Meeting an acidic strand and a greasy patch on elongation factor P

The target here was elongation factor P, a bacterial protein that helps ribosomes through runs of proline. The chosen site set a mixed chemical problem. One strand offered acidic E180 and E183 beside Y181 and M182, with D175 nearby. F25, F128, L164 and F165 offered nonpolar surface, while T146, N147 and T148 formed a polar loop. A binder had to satisfy charge, grease and polarity at once, and bury none of them against the wrong partner. No one has measured the binding of any protein described here; the structures and the verdicts were all computed.

Target sequence: MISAGEFRNGVTFEQDGQVLQVVEFQHVKPGKGAAFVRTKTKNVITGSVVETSYNPTAKFPQAFIERKEVTYSYEDGGLYHFMDVETYDDIPVSASDVPENFKFCKENDTCKLLSYKGKVFSVEIPNFVELEITATEPGIKGNTATNTLKPATVETGAEIRVPLFINEGDKVRIDTRTGEYMERVN

The starting binder was a minibinder, two long helices joined by a short loop.

Starting binder: SEVELYKRLIANNFEVMEKLYKKYQFEYGRYENLKREAQDYLEKGGGYEKQFRQYIKQQEQKLKEIKEEYKKQMKKYQKYLADYQEYYEEALQQ

Backbone model:
Amino acid sequence: MISAGEFRNGVTFEQDGQVLQVVEFQHVKPGKGAAFVRTKTKNVITGSVVETSYNPTAKFPQAFIERKEVTYSYEDGGLYHFMDVETYDDIPVSASDVPENFKFCKENDTCKLLSYKGKVFSVEIPNFVELEITATEPGIKGNTATNTLKPATVETGAEIRVPLFINEGDKVRIDTRTGEYMERVN
Amino acid sequence: SEVELYKRLIANNFEVMEKLYKKYQFEYGRYENLKREAQDYLEKGGGYEKQFRQYIKQQEQKLKEIKEEYKKQMKKYQKYLADYQEYYEEALQQ
């Protein structure tokens, strides 16, 4: 059990059937009325962020997220198949539990399955990946000041936006959390 | 207690400020690399100077926003310290 008075950023707890992570908190003492903890929480399964105020003495079960190291094997029929790196067991995961940024993961890449109470709810890939550009225009037709980036396709089939100096065959580092071009890698 | 709560607020706020400082340094490195890549492309006769200048300006604005958020968190930190001192002194009078 953890009280709201013990909250820190990153703490995970259970409330009303949800698993919530503290992303920000602030102690508030109004001129009249009881003190409370104004908290921003992220539902770790849905990604929704909401602001909630708690009594500092309110207590909740602490939640623990399990991370299992796996390799990505293949996708077939709406299921993503992973291999446990220790047991070699096949672990199928529904496409609905695979995040959008998984589009940056190559076959045989290492990632982590996130589970809560034995149920996989997401996949965690490295924050940065290096991928080859397989298609992009040499520049932007119709020179305008607002077109500072151009679309490009990487070797996994995902589309990102890159600076105009990037060419087909370039290898680039991508922040998988944002889909943002970081730098050219040679 | 209020003292313990404010200790946690101060520690957490300091961690947020450290992350913003590291984010600024990381983004500054990307900004400098962007300038180098754009300069190299232009020296090779590539064109698009106006677009590169605009993109560089956008990255400068991003850096400015991180710096402004850091200043905001510094003000919070200073307020938490002042409140902590007040609660601590009140507790000693008990």

In its modelled complex, the first helix ran L5 and L9 along the target's H27 and set F26 against F128 and M182. The second helix reached the loop around T148.

The first variant carried two swaps, R30Q and Q54F. On the first helix, binder R30 had formed a salt bridge with E180, hydrogen-bonded to the backbone of Y181 and M182, and lain against M182. Q54, on the second helix, had rested on T148. Our model estimated that the pair greatly diminished binding, so the starting design remained the incumbent. No reliable complex emerged, which left no new contacts to read. Glutamine is neutral and cannot replace a salt bridge to E180, a likely part of the trouble, though the two swaps could not be separated.

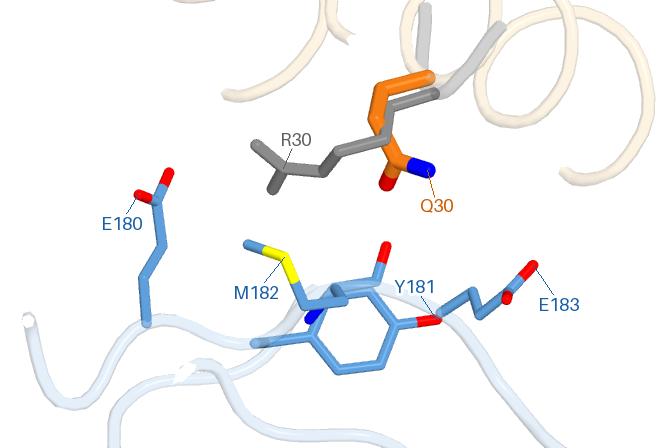
Close-up of R30Q laid onto the earlier design's pose, with the old side chain gray, the new one orange and target residues E180, Y181, M182 and E183 blue. The close-ups each come from a single predicted structure, whose polar contacts are dashed; some don't hold up in repeat predictions, and the text doesn't count them.

The next variant joined N12L to Q54F. Binder N12 had hydrogen-bonded to the backbone of the target's N9 and touched N9 and F25; Q54 again started on T148. The model's verdict was a binder likely looser than the incumbent, which stayed. L12 kept F25 but lost N9, F54 moved to T146 and N147, and the whole pose shifted. N33 gained a hydrogen bond to E183, and Y41 and Y48 gained contacts with F165, but R30 lost its salt bridge with E180. That lost charge pairing may have outweighed the gains.

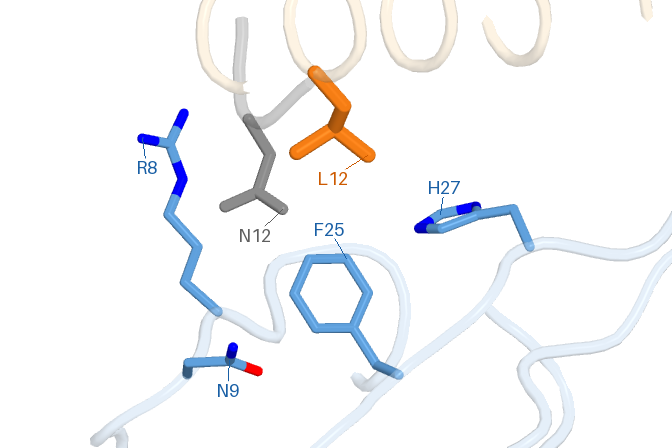
Close-up of N12L, with target residues R8, N9, F25 and H27.

N12L returned in the next variant, this time with F52N. N12 had the same contacts as before, and F52, on the second helix, had packed against L164 and F165. Once both swaps were made, the predicted interaction with the target was strengthened, and this variant became the incumbent. L12 now lay against the target's R8 and F25, while N52 only grazed L164 and F165. N33 hydrogen-bonded to E183, and A38 and Y55 took up contacts with F165 as L34 left it. Leucine offers F25 a nonpolar partner, which may have helped, but the pair shared the credit.

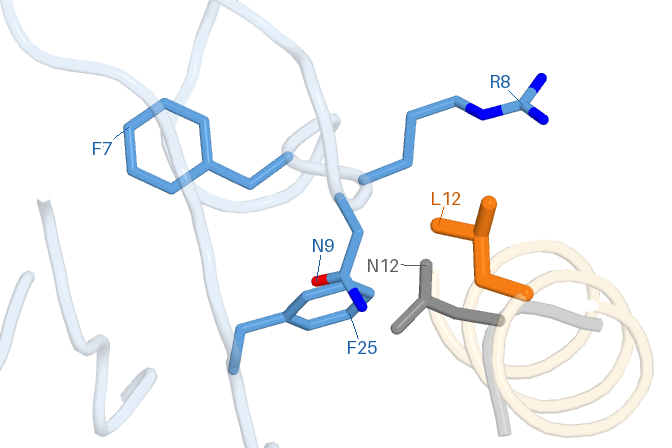
Close-up of N12L, with target residues F7, R8, N9 and F25.

From that incumbent came L34M with K62N. Binder L34 had sat lightly among F165, Y181, M182 and E183, and K62 had formed a salt bridge with E180. The variant showed poorer predicted binding and was set aside. M34 brushed only F165 and M182, N62 held nothing on the target, and F26 lost F128. Neutral asparagine cannot form the salt bridge that lysine made, a plausible cost, although L34M may have contributed.

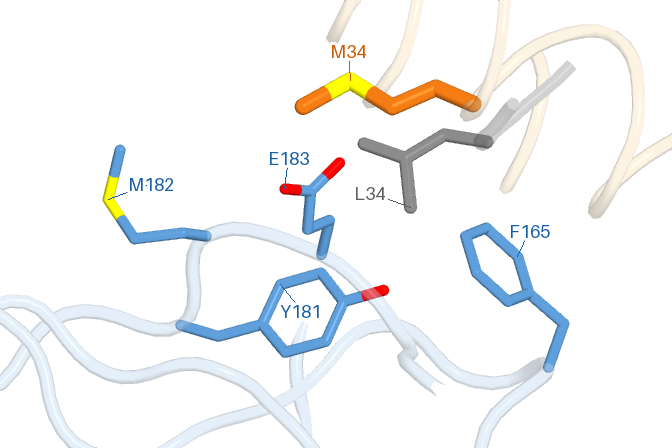
Close-up of L34M, with target residues F165, Y181, M182 and E183.

R30Q was then tried alone. In this incumbent, R30 hydrogen-bonded to the backbone of M182 and packed against its side chain. With the swap, the complex was expected to form far less readily, so the incumbent held. Again no dependable pose appeared. This time the predicted loss belonged to position 30 itself, and the likely reason was the removal of a positive charge from an acidic neighborhood.

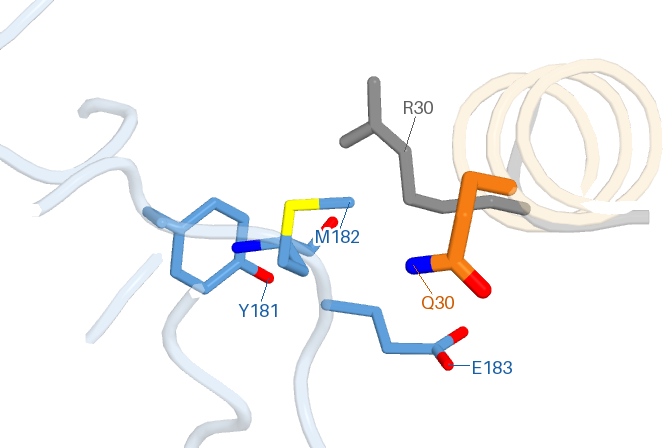
Close-up of R30Q laid onto the earlier design's pose, with target residues Y181, M182 and E183.

The following variant paired L5A with Y41N, both on the first helix. L5 had touched H27 only lightly, whereas Y41 had packed on F165. Our model estimated that the two together greatly diminished binding, and the incumbent stayed. There was no trustworthy pose to inspect. Asparagine has no aromatic ring to lay against F165, which may explain part of the loss, but L5A was never tested apart from it.

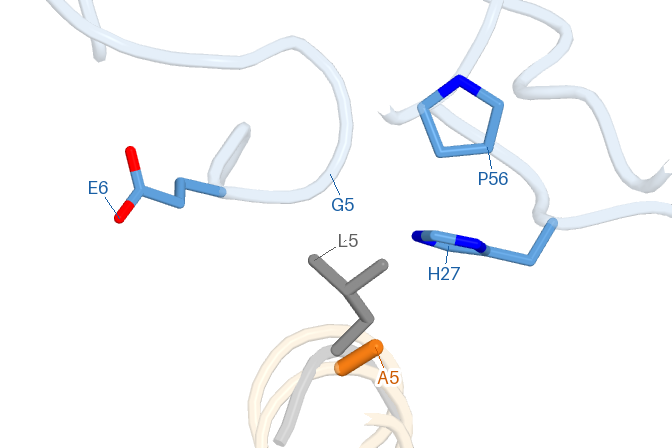
Close-up of L5A laid onto the earlier design's pose, with target residues G5, E6, H27 and P56.

Next came a single swap on the second helix, Q58E. Q58 had barely met T148. The binder was predicted to be likely on par with the incumbent, which was kept. E58 hydrogen-bonded to T148, and Y87 gained contact with K29, while F26 lost F128. The new polar contact may simply have been offset by the lost aromatic one.

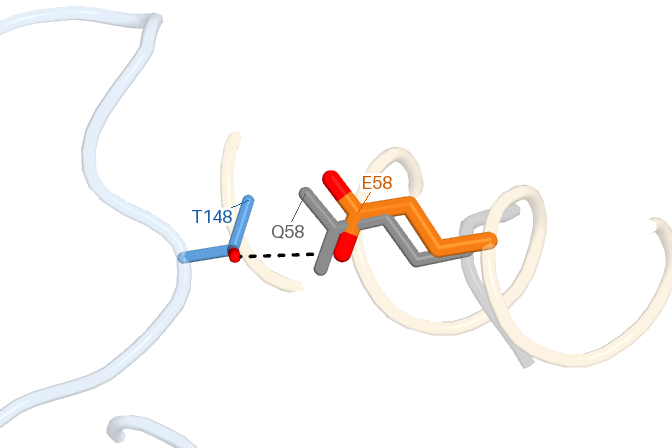
Close-up of Q58E, with target residue T148.

R30F and Q59E came together next. R30 still held M182, by its side chain and its backbone, and Q59 lay loosely near E180. Once these swaps were made, the predicted interaction was severely undermined, and the incumbent stood. No pose could be relied on. Phenylalanine carries no positive charge, and glutamate brings a negative one close to E180, so either swap, or both, could have done the harm.

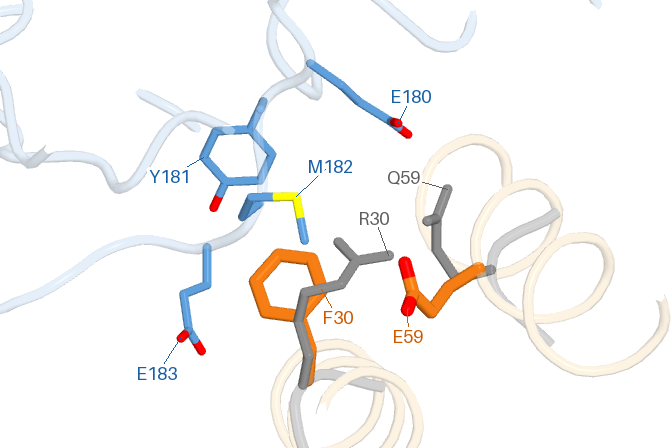
Close-up of R30F and Q59E laid onto the earlier design's pose, with target residues E180, Y181, M182 and E183.

Q54F then had its turn alone, with Q54 packed on T148 as before. The variant showed far poorer predicted binding, and the incumbent stayed. The model settled on no clear complex. A large nonpolar ring probably suited this polar stretch of loop less well than glutamine did.

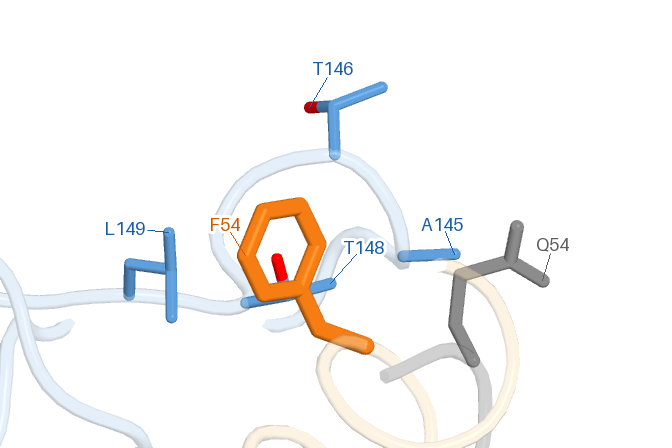
Close-up of Q54F laid onto the earlier design's pose, with target residues A145, T146, T148 and L149.

Another double variant combined Y41A with N52H. Y41 had packed on F165, and N52 had merely skimmed L164 and F165. With both swaps, the complex was expected to form far less readily, so nothing was carried forward. A41 touched nothing on the target, although H52 did pack on F165. The pose shifted: Y48 reached F165 and K50 reached T146, but E37 and A38 left F165 and Q54 left T148. Alanine's lack of a ring for F165 was a likely weakness, though N52H was not tested alone.

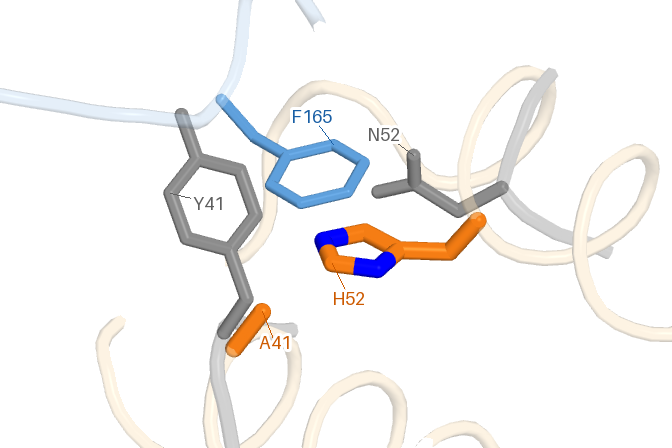
Close-up of Y41A and N52H, the old binder laid onto the new pose, with target residue F165.

F14E followed, alone. F14, on the first helix, had no steady contact with the target. Our model estimated that the swap boosted binding, and F14E joined N12L and F52N in the incumbent. E14 touched nothing either, so its own contacts do not explain the gain. Elsewhere, binder R8 gained a hydrogen bond to the backbone of E6, and R30 gained a salt bridge with D175 while giving up its bond to the backbone of M182.

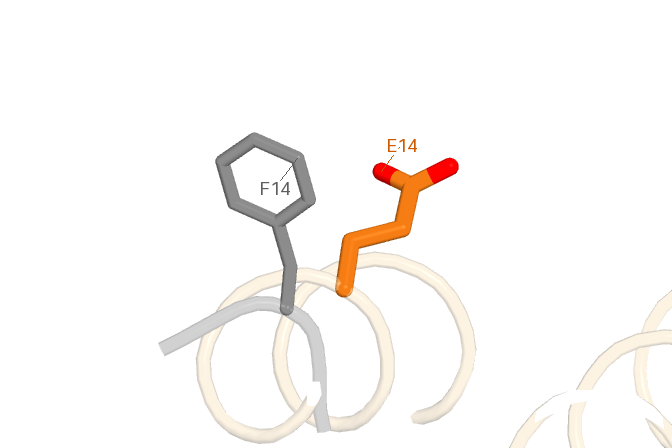
Close-up of F14E, with no target residue near enough to be drawn.

L12N put the original residue back into this improved background. L12 had been packing on the target's R8. The binder was predicted to be likely looser than the incumbent, so leucine stayed. N12 moved to N9, and R30 recovered hydrogen bonds to the backbone of Y181 and M182 but lost its salt bridge with D175. That lost charge pairing may account for the drop.

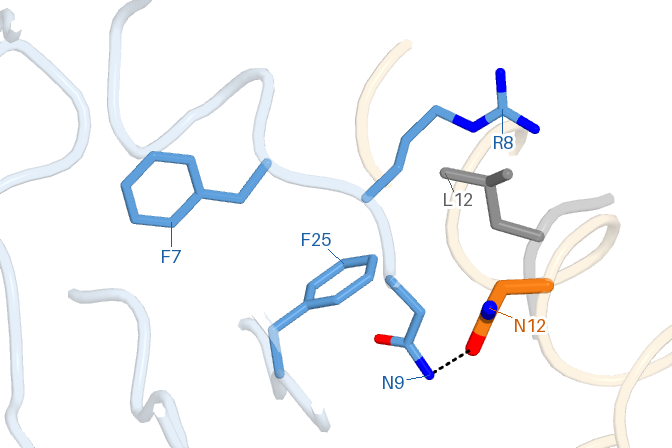
Close-up of L12N, with target residues F7, R8, N9 and F25.

The next variant combined L9H and K76Y. L9 had packed on F25 and H27, and K76, on the second helix, had formed a salt bridge with E24. Once both were swapped, the predicted interaction was badly undermined, and the incumbent held. H9 kept only H27, and Y76 packed on Q26 instead. In the shifted pose, L12 gained F25 and H27, but L5 lost H27 and binder R8 lost E6. Tyrosine cannot replace lysine's charge opposite E24, one possible cause alongside L9H.

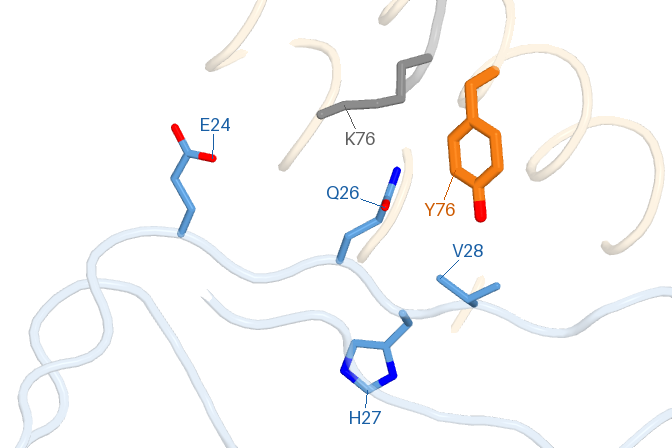
Close-up of K76Y, with target residues E24, Q26, H27 and V28.

R30K tested whether positive charge alone was enough. R30 now bridged both D175 and E180 and packed on M182, despite like-charged R177 close by. The variant showed far poorer predicted binding, and arginine stayed. K30 kept E180 but lost D175 and M182. The pose shifted too, costing L9 its contact with F25 and Y31 its hydrogen bond to E180. Lysine's smaller charged group probably could not serve both acids as arginine's broader one did.

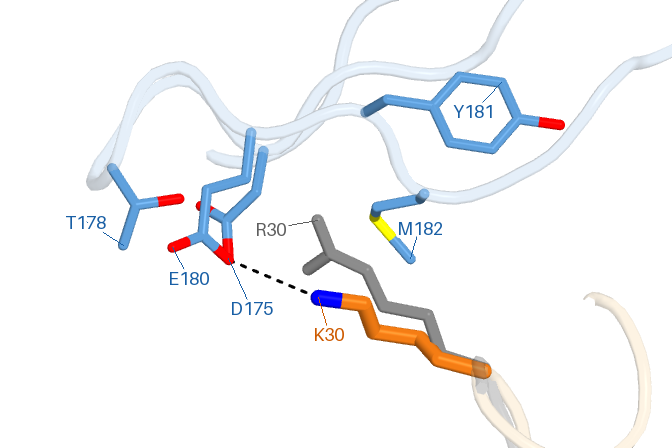
Close-up of R30K, with target residues D175, T178, E180, Y181 and M182.

The last variant was R30I, which replaced the same arginine and its two salt bridges. With this swap, the complex was expected to form far less readily, and the incumbent survived. No pose was clear enough to interpret. Isoleucine can offer grease to M182 but no charge to D175 or E180, a likely reason for the loss.

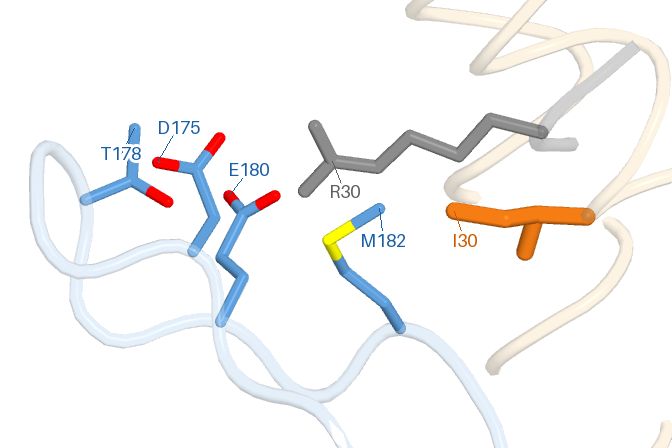
Close-up of R30I laid onto the earlier design's pose, with target residues D175, T178, E180 and M182.

The best design overall was therefore the one carrying N12L, F52N and F14E, predicted to bind far better than the start.

Final binder: SEVELYKRLIALNEEVMEKLYKKYQFEYGRYENLKREAQDYLEKGGGYEKQNRQYIKQQEQKLKEIKEEYKKQMKKYQKYLADYQEYYEEALQQ

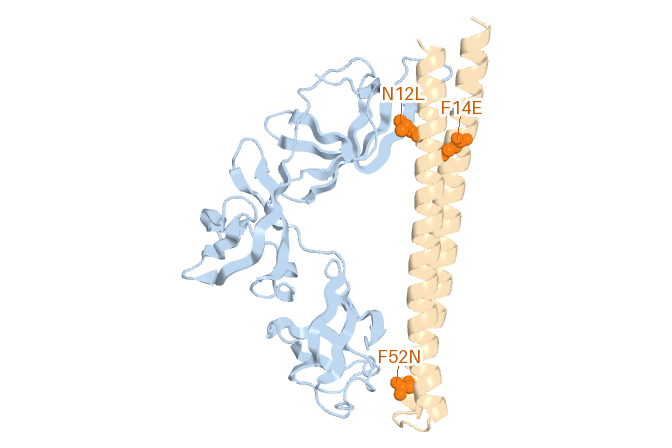
The whole final complex, target pale blue and binder pale orange, with the side chains that differ from the start as orange spheres.

What, then, did this target want from a binder? The predictions most clearly favored arginine at position 30, facing D175, E180 and M182. Glutamine, lysine and isoleucine each fell far behind when tried alone, and phenylalanine did so alongside Q59E. They also favored leucine over asparagine at 12, beside the target's R8 and F25, and glutamine over phenylalanine at 54, against T148. Glutamate at 14 helped for reasons the contacts left open, and at 58 glutamine and glutamate were about equal.

Other lessons were softer, because swaps came in pairs. An aromatic residue at 41, against F165, looked worth keeping, as did a nonpolar one at 9, near F25 and H27, and a positive one at 76, opposite E24. Asparagine at 52 was carried forward only in company with N12L. The predictions advised against taking positive charge away from the acidic strand, or setting a bulky ring at 54 on the polar loop.